The target is a nuclease-related domain-containing protein from Rathayibacter.

Target sequence: PRHRHPHHTPRRSPLTPVRPRLTGAALVAKGQRGVQASIEALEARGDTLVGTEITIIAGGVRTRVDILARTPSGELYFIEAKNGLRAKLTKNQSIAYPLIEQGGVAIPVGLRAEEAGLDPTRPLGSMYIKRDNWDLG

Starting minibinder sequence: MLRVHLRVEKNGELVYEKKFLVEGEHPGMWAEARIIHGLELAMGILPMEKYDEVLPDDWTADRAVKVETVEFNGNTFKVKIIVEKIPKQ

The predicted pose of the binder on its target:
């Protein structure tokens, strides 16, 4: 079990206690709460959820991005939803995400990419990756 | 140029088989992408660490063969992947 309070709240006291690490199902559930929050936020701003858990190969690594969304003007973008102090990009995400954003060779793969309308035979092109940071416990 | 053969059995029954060629820049990357696509069609969405278990470790060899058995979602899958370098014409 891990940190339940936002550490980035303005003028937050250093009194926030150190919390034990979450493991297994609890960590998955915490991560999913962040993803759900990002889905609710994108819909509240008028965007459309297009897909989730999109596998992308870039820079010799494979990774999975949480959310694919579409603006009202039709622009596609990804959202990476992190929930909590210890929710950081994986090593592979740290390699792949800059390439995706800069228009490097990035290949969407798998069933979720196909269901979202992405073509696994063509590179993505430059894609914005919005970074949502949540502290929902 | 790479030639790829992907074969997947589910509980002893062949459920997916595809052979394809990959050319151009970054052929190992494209081969991996197409293999993963086939694996997901045959097996469903795998945890990322399961791909490490089944994908070839060395994309530079003239021929790589990897055969692995994976337990997933209550099923036993046997995955065979052959990757070969072949000369372009």
């Amino acid at each position: 079990p891990r940190h339940r309070h936002p550490h980035h709240t303005p003028r937050r006291s250093p009194l926030t206690p150190v919390r034990p690490r979450l493991t297994g199902a609890a960590l998955v559930a915490k991560g999913q709460r962040g993803v759900q929050a990002s889905i609710e936020a994108l819909e509240a701003r008028g965007d459309t959820l297009v897909g989730t858990e999109i596998t992308i190969i870039a820079g010799g690594v494979r990774t999975r991005v949480d959310i694919l969304a579409r603006t009202p003007s039709g622009e596609l973008y990804f959202i990476e939803a992190k929930n909590g102090l210890r929710a950081k990009l994986t090593k592979n995400q740290s390699i792949a995400y800059p390439l995706i954003e800069q228009g490097g060779v990035a290949i969407p793969v798998g069933l979720r990419a196909e269901e979202a309308g992405l073509d696994p035979t063509r590179p993505l092109g430059s894609m914005y990756i919005k970074r949502d940071n949540w502290d929902l416990g | 140029m790479l030639r790829v053969h992907l074969r997947v059995e589910k509980n002893g029954e062949l459920v997916y088989e595809k052979k394809f060629l990959v050319e151009g820049e970054h052929p190992g990357m494209w081969a991996e992408a197409r293999i993963i696509h086939g694996l997901e069609l045959a097996m469903g969405i795998l945890p990322m660490e399961k791909y490490d278990e089944v994908l070839p470790d060395d994309w530079t060899a003239d021929r790589a063969v990897k055969v692995e058995t994976v337990e997933f979602n209550g099923n036993t899958f046997k995955v065979k992947i052959i990757v070969e370098k072949i000369p372009k014409q």

All structures and binding outcomes described here are computational predictions, and none comes from an experiment.

## Proline at position 45

The first candidate mutates isoleucine 45 to proline, in a binder loop where the isoleucine rests against the target's Arg112. The resulting binder is predicted to grip the target more firmly than the starting design and becomes the baseline, the design on which further mutations are made.

Pro45 keeps the contact with Arg112. Elsewhere, the binder's Ala33 and Ile36 part from target Ile107 and Ile57, respectively, and its His37 loses a hydrogen bond to the backbone of target Gly110. The contacts do not explain the gain, although proline may stiffen the loop in a useful shape.

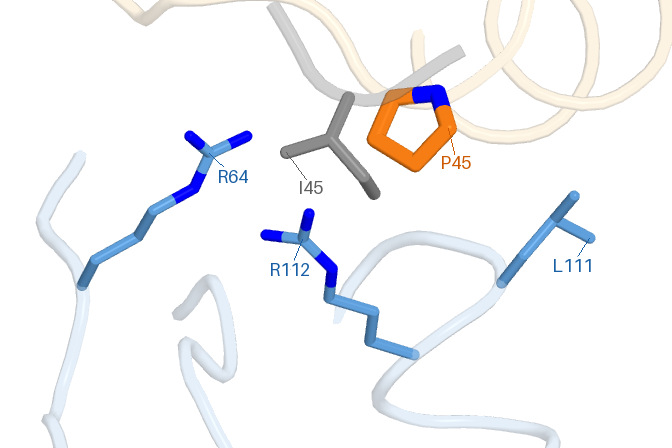
Isoleucine 45 to proline, with the old side chain in gray, the new one in orange, and target Arg64, Leu111 and Arg112 in blue. These views use one predicted model apiece and draw its polar contacts as dashes; only those that persist from model to model count as bonds in the text.

## Arginine at position 37

Histidine 37 to arginine alters a residue of the binder's first helix that, in the baseline, hydrogen-bonds to target Glu114. This variant is predicted to bind more avidly than the baseline, and it is carried forward. Arg37 lies against Glu114 and forms a salt bridge with it. The longer side chain may present its hydrogen-bond donors to the carboxylate better than the histidine ring does.

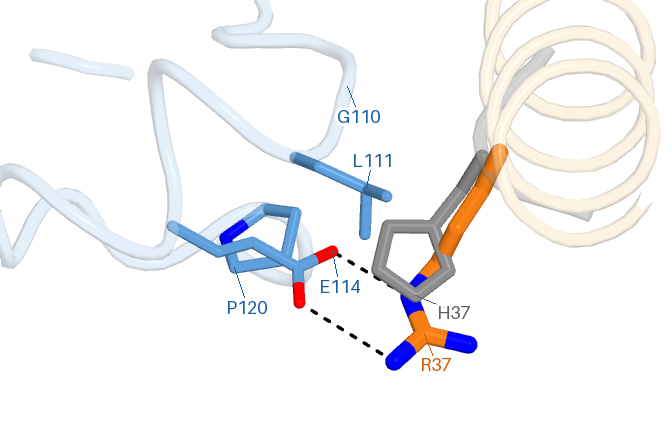
Histidine 37 to arginine, beside target Gly110, Leu111, Glu114 and Pro120.

## Valine at position 30

Tryptophan 30 to valine removes a first-helix ring that covers the target's Ile107, Thr121, Arg122 and Pro123. Predicted affinity worsens sharply, and the tryptophan stays.

Val30 only grazes Ile107 and Thr121. The binder's Met29 exchanges target Ala58 for Val105, and its Met48 gains target Thr55. Valine is probably too small to replace the broad indole surface, and its branched shape is also less suited to a helix.

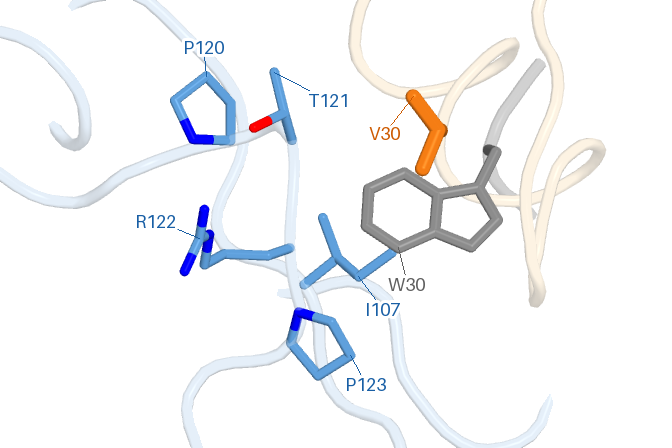
Tryptophan 30 to valine, with target Ile107, Thr121, Arg122 and Pro123.

## Methionine at position 47

Proline 47 to methionine changes a binder loop residue that only brushes target Arg64. Set against the baseline, the variant shows far inferior computed binding and is discarded. Met47 touches Arg64 just as lightly, so the contacts offer no explanation. The proline may serve to shape the backbone just ahead of the binder's second helix.

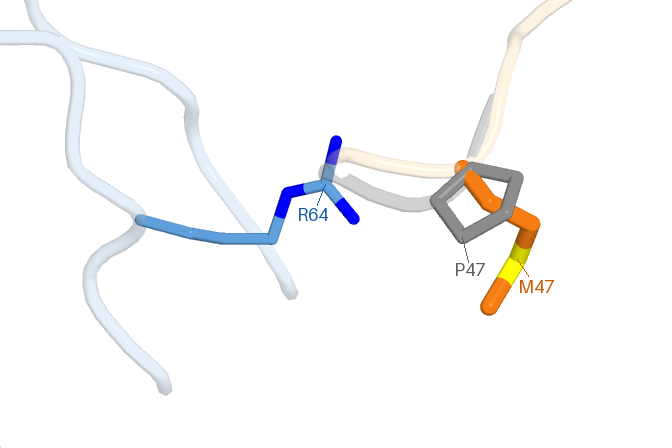
Proline 47 to methionine, next to target Arg64.

## Glutamate at position 45

The binder's Pro45 has only a glancing contact with target Arg112 in the current baseline. Mutating proline 45 to glutamate yields a binder expected to grip far less firmly, so proline is retained.

The variant cannot be placed reliably on the target. Although glutamate could in principle pair with the arginine, the result suggests that loop shape or nonpolar character matters more here than complementary charge.

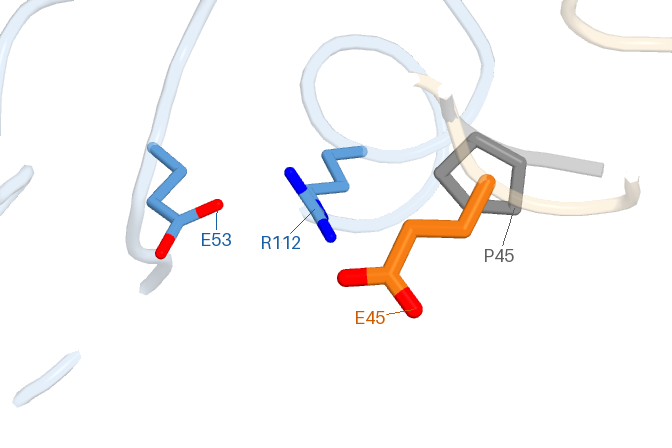
Proline 45 to glutamate, laid onto the baseline pose with target Glu53 and Arg112.

## Arginine at position 32

Glutamate 32 to arginine reverses the charge of a first-helix residue that lies against target Ile57 and Arg62 and forms a salt bridge with the latter. The variant is expected to bind much less avidly than the baseline and is not kept. Its bound arrangement is uncertain, but the mutation presumably turns an attraction to Arg62 into a repulsion between positive side chains.

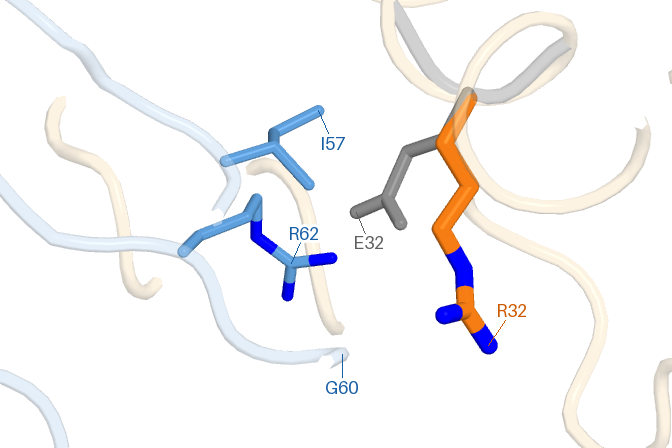
Glutamate 32 to arginine, superimposed on the baseline pose with target Ile57, Gly60 and Arg62.

## Leucine at position 33

Alanine 33 to leucine enlarges a first-helix side chain whose methyl group meets target Val109. Modelled affinity falls steeply, and the baseline stands. No dependable structure of the complex emerges. Leucine suits a nonpolar neighbor chemically, so the likelier difficulty is size: the helix may sit too close to the target to accommodate it.

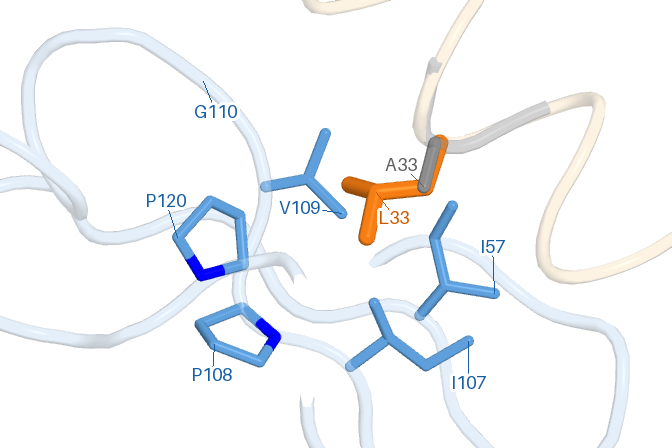
Alanine 33 to leucine, overlaid on the baseline pose with target Ile57, Ile107, Val109 and Pro120.

## Isoleucine at position 37

Arginine 37 to isoleucine puts a hydrocarbon side chain where the binder forms its salt bridge with target Glu114. In comparison with the baseline, predicted binding is far inferior, and the mutation is dropped. The binder's position on the target is left unresolved. Isoleucine has no side-chain donor to offer Glu114, which suggests that this site needs a polar partner.

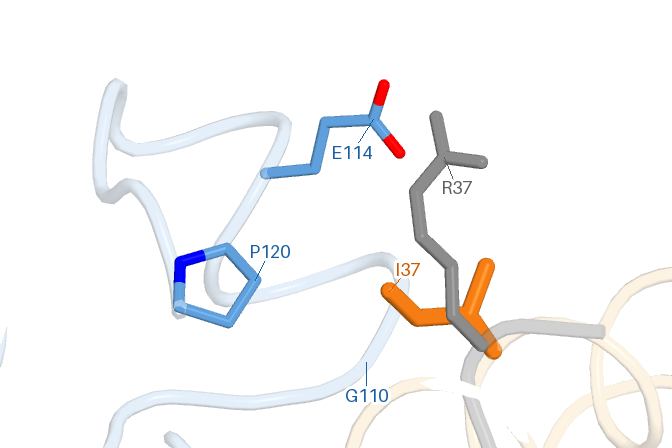
Arginine 37 to isoleucine, with target Gly110, Glu114 and Pro120.

## Tryptophan at position 33

Alanine 33 to tryptophan replaces the binder's methyl group beside target Val109 with a large aromatic ring. The resulting binder is predicted to hold the target much less firmly than the baseline, so alanine remains.

Trp33 reaches target Ile107, Val109 and Pro120. Meanwhile, the binder's Ile36 loses target Arg62, and its Met29 shifts from target Ala58 to Val105. The ring may win its wider contact by disturbing the fit of the whole helix, consistent with the result for leucine.

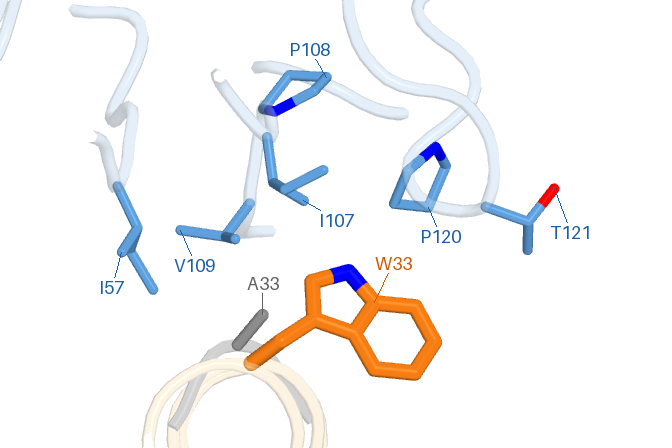
Alanine 33 to tryptophan, among target Ile57, Ile107, Val109 and Pro120.

## Arginine at position 46

Leucine 46 to arginine changes a binder loop residue whose backbone hydrogen-bonds to target Arg64. The variant is expected to bind far less avidly than the baseline and is set aside.

Its contacts cannot be assigned with confidence. A backbone bond does not require a particular side chain, but added positive charge near the target's Arg64 and Arg112 could push the loop away.

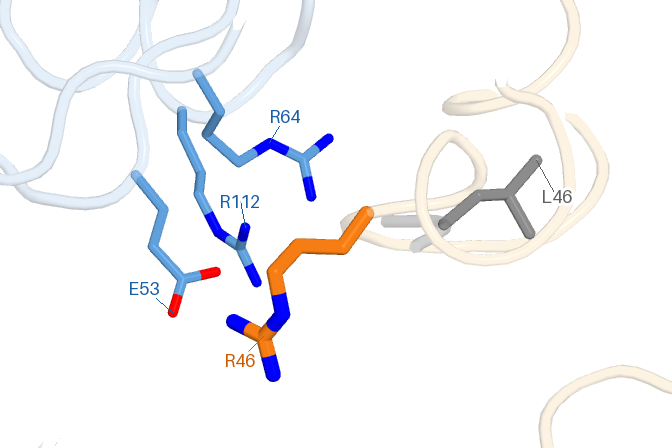
Leucine 46 to arginine, laid onto the baseline pose with target Glu53, Arg64 and Arg112.

## Leucine at position 29

Methionine 29 to leucine modifies a first-helix residue that nestles against target Ile57, Ala58, Gly60 and Ile107. Computed affinity declines, and methionine is kept. Leu29 still meets both isoleucines but loses Ala58 and Gly60. Hydrophobicity alone appears insufficient, as the longer, unbranched methionine probably follows this surface more closely.

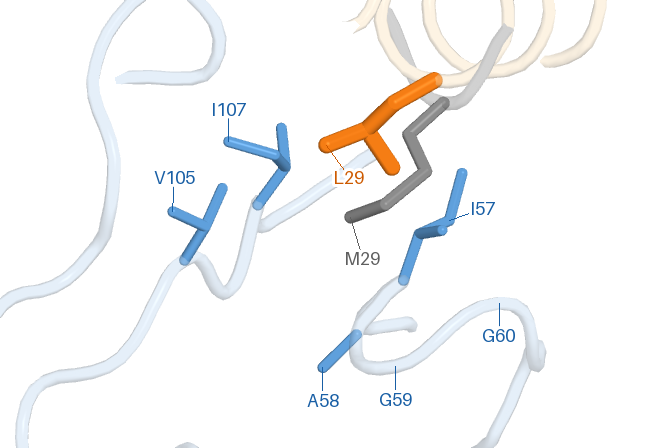
Methionine 29 to leucine, with target Ile57, Ala58, Gly60 and Ile107.

## Phenylalanine at position 40

Glutamate 40 to phenylalanine replaces a first-helix residue that touches target Gly110 and Leu111 and hydrogen-bonds to the Leu111 backbone. Weighed against the baseline, the candidate has greatly inferior modelled binding and is rejected. No trustworthy binding mode is found. Phenylalanine cannot accept a hydrogen bond as the carboxylate does, and its ring may also crowd the target's main chain.

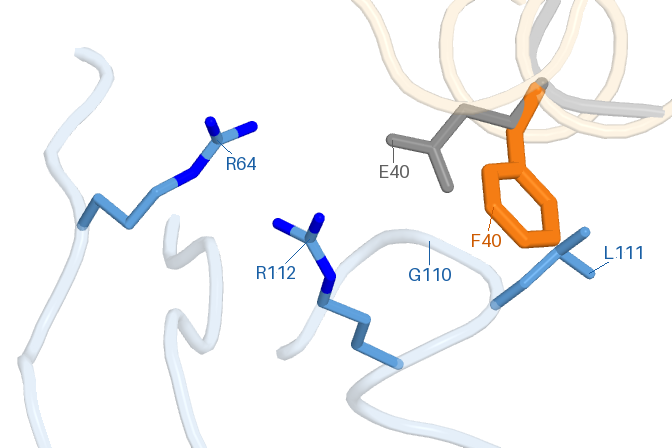
Glutamate 40 to phenylalanine, superimposed on the baseline pose with target Arg64, Gly110, Leu111 and Arg112.

## Lysine at position 37

Arginine 37 to lysine preserves the positive charge with which the binder pairs with target Glu114. It yields a binder predicted to grip less firmly than the baseline, and it is not adopted.

Lys37 retains both the packing and the salt bridge, but the binder's Ile36 and Leu41 lose touch with target Arg62 and Leu111, respectively. Charge therefore seems to matter less than the shape of the polar group and its effect on how the helix sits.

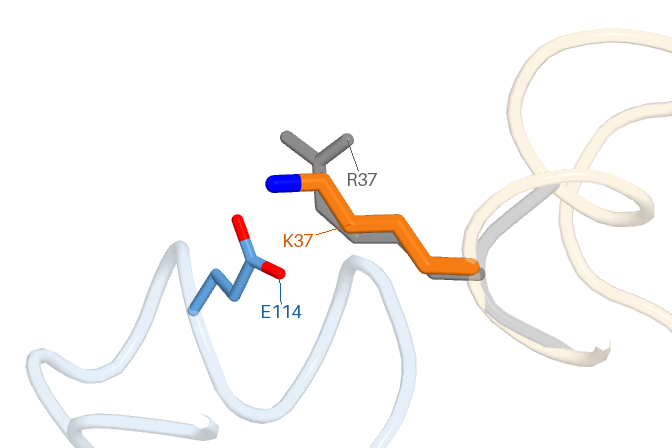
Arginine 37 to lysine, beside target Glu114.

## Asparagine at position 40

Glutamate 40 to asparagine shortens and neutralizes the binder side chain that lies along target Gly110 and Leu111 and bonds to the latter's backbone. This variant is predicted to bind much less avidly, leaving the baseline unchanged.

The modelled complex is too uncertain to interpret. Taken with the phenylalanine result, the loss suggests that the site depends on glutamate's reach, its negative charge, or both.

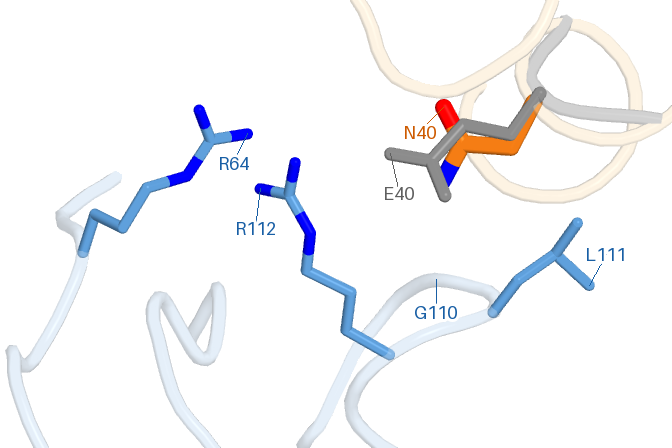
Glutamate 40 to asparagine, overlaid on the baseline pose with target Arg64, Gly110, Leu111 and Arg112.

## Proline at position 29

Methionine 29 to proline places a compact ring where the binder spans target Ile57, Ala58, Gly60 and Ile107. Predicted affinity drops greatly, and methionine again stays.

Pro29 retains only Ile107, and the binder's His26 loses target Val105. Proline gives up more of this surface than leucine does, which plausibly accounts for the larger penalty, and it may also distort the helix.

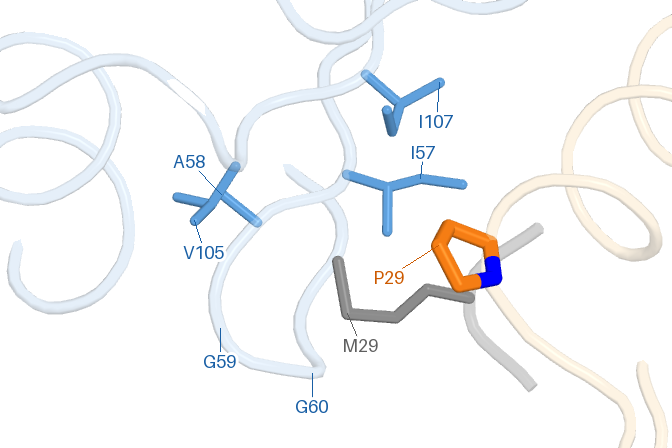
Methionine 29 to proline, with target Ile57, Ala58, Gly60, Val105 and Ile107.

## Proline at position 48

Methionine 48 to proline alters a residue in the binder's second helix that stretches along target Arg62, Thr63 and Arg64. Relative to the baseline, its predicted binding proves far inferior, and it goes no further. The variant has no well-defined placement on the target. Proline is probably too short to cover this strand, and its constrained backbone may reshape the helix.

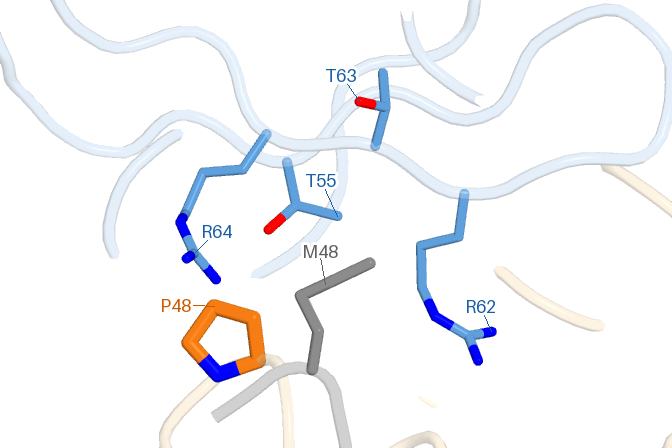
Methionine 48 to proline, laid onto the baseline pose with target Thr55, Arg62, Thr63 and Arg64.

## Glutamine at position 37

Arginine 37 to glutamine substitutes a neutral amide for the binder's charged partner to target Glu114. The resulting binder is predicted to grip more firmly than the baseline and replaces it.

Gln37 hydrogen-bonds to Glu114 and to the backbone of target Gly110, while fitting against Gly110 and Pro120. The binder's Pro45 gains contact with target Leu111, and its Tyr51 gains a hydrogen bond to target Arg64, although its Ala33 and Leu41 leave target Val109 and Leu111, respectively. An amide that engages both side chain and backbone appears to suit this site better than a salt bridge.

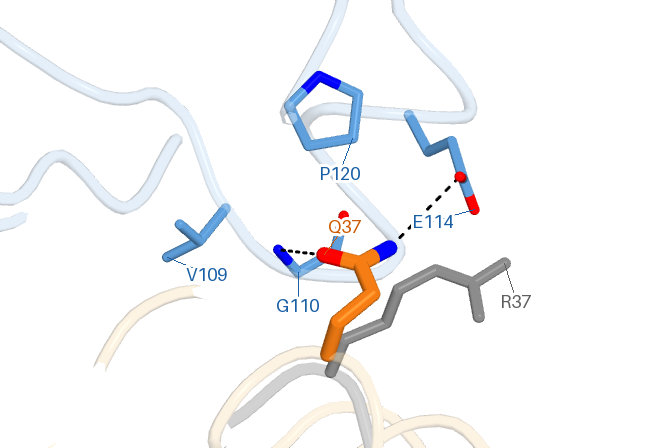
Arginine 37 to glutamine, with target Val109, Gly110, Glu114 and Pro120.

## The final design and the target's preferences

The best design overall carries isoleucine 45 to proline and histidine 37 to glutamine, the latter reached by way of arginine. It is predicted to bind far better than the starting design, and its interface is modelled with confidence.

Final sequence: MLRVHLRVEKNGELVYEKKFLVEGEHPGMWAEARIIQGLELAMGPLPMEKYDEVLPDDWTADRAVKVETVEFNGNTFKVKIIVEKIPKQ

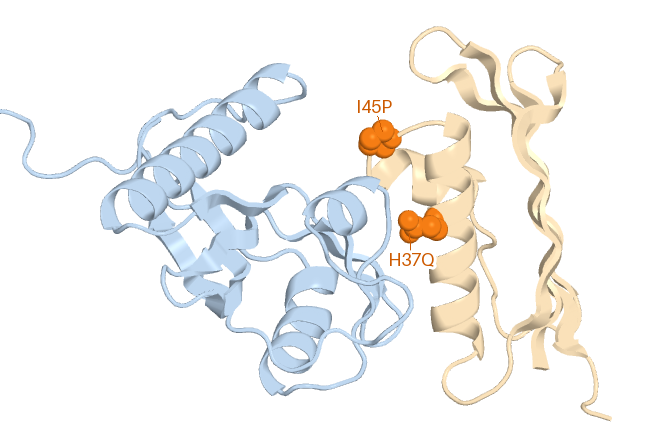
The final complex, with the target in pale blue, the binder in pale orange, and side chains that differ from the start as orange spheres.

The predictions favor a first helix that fits closely against the target's nonpolar surface around Ile57, Ile107 and Val109. On the binder, this means a flexible methionine at 29, a broad aromatic ring at 30 and a small residue at 33, with the unvaried Ile36 alongside. Further along, the target's Gly110, Leu111 and Glu114 are best met by polar groups of suitable reach: glutamate at binder position 40 and, among the residues tried at 37, glutamine followed by arginine.

The target strand from Arg62 to Arg64 supports much of the remaining interface. The binder's Glu32 and Asp52 form salt bridges with Arg62, its Met48 lies along the strand, and its Tyr51 and Leu46 backbone hydrogen-bond to Arg64, although Tyr51 and Asp52 are untested by mutation. In the binder's connecting loop, proline is favored at 45 and 47.

The predictions disfavor positive charge at binder positions 32 and 46, near the target's arginines, as well as bulk at 33, a small side chain at 30, a nonpolar one at 37 or 40, glutamate at 45, and proline in place of the helical Met29 or Met48. Even mild substitutions at 29 and 40 weaken predicted binding, so side-chain length and shape deserve as much attention as chemical class.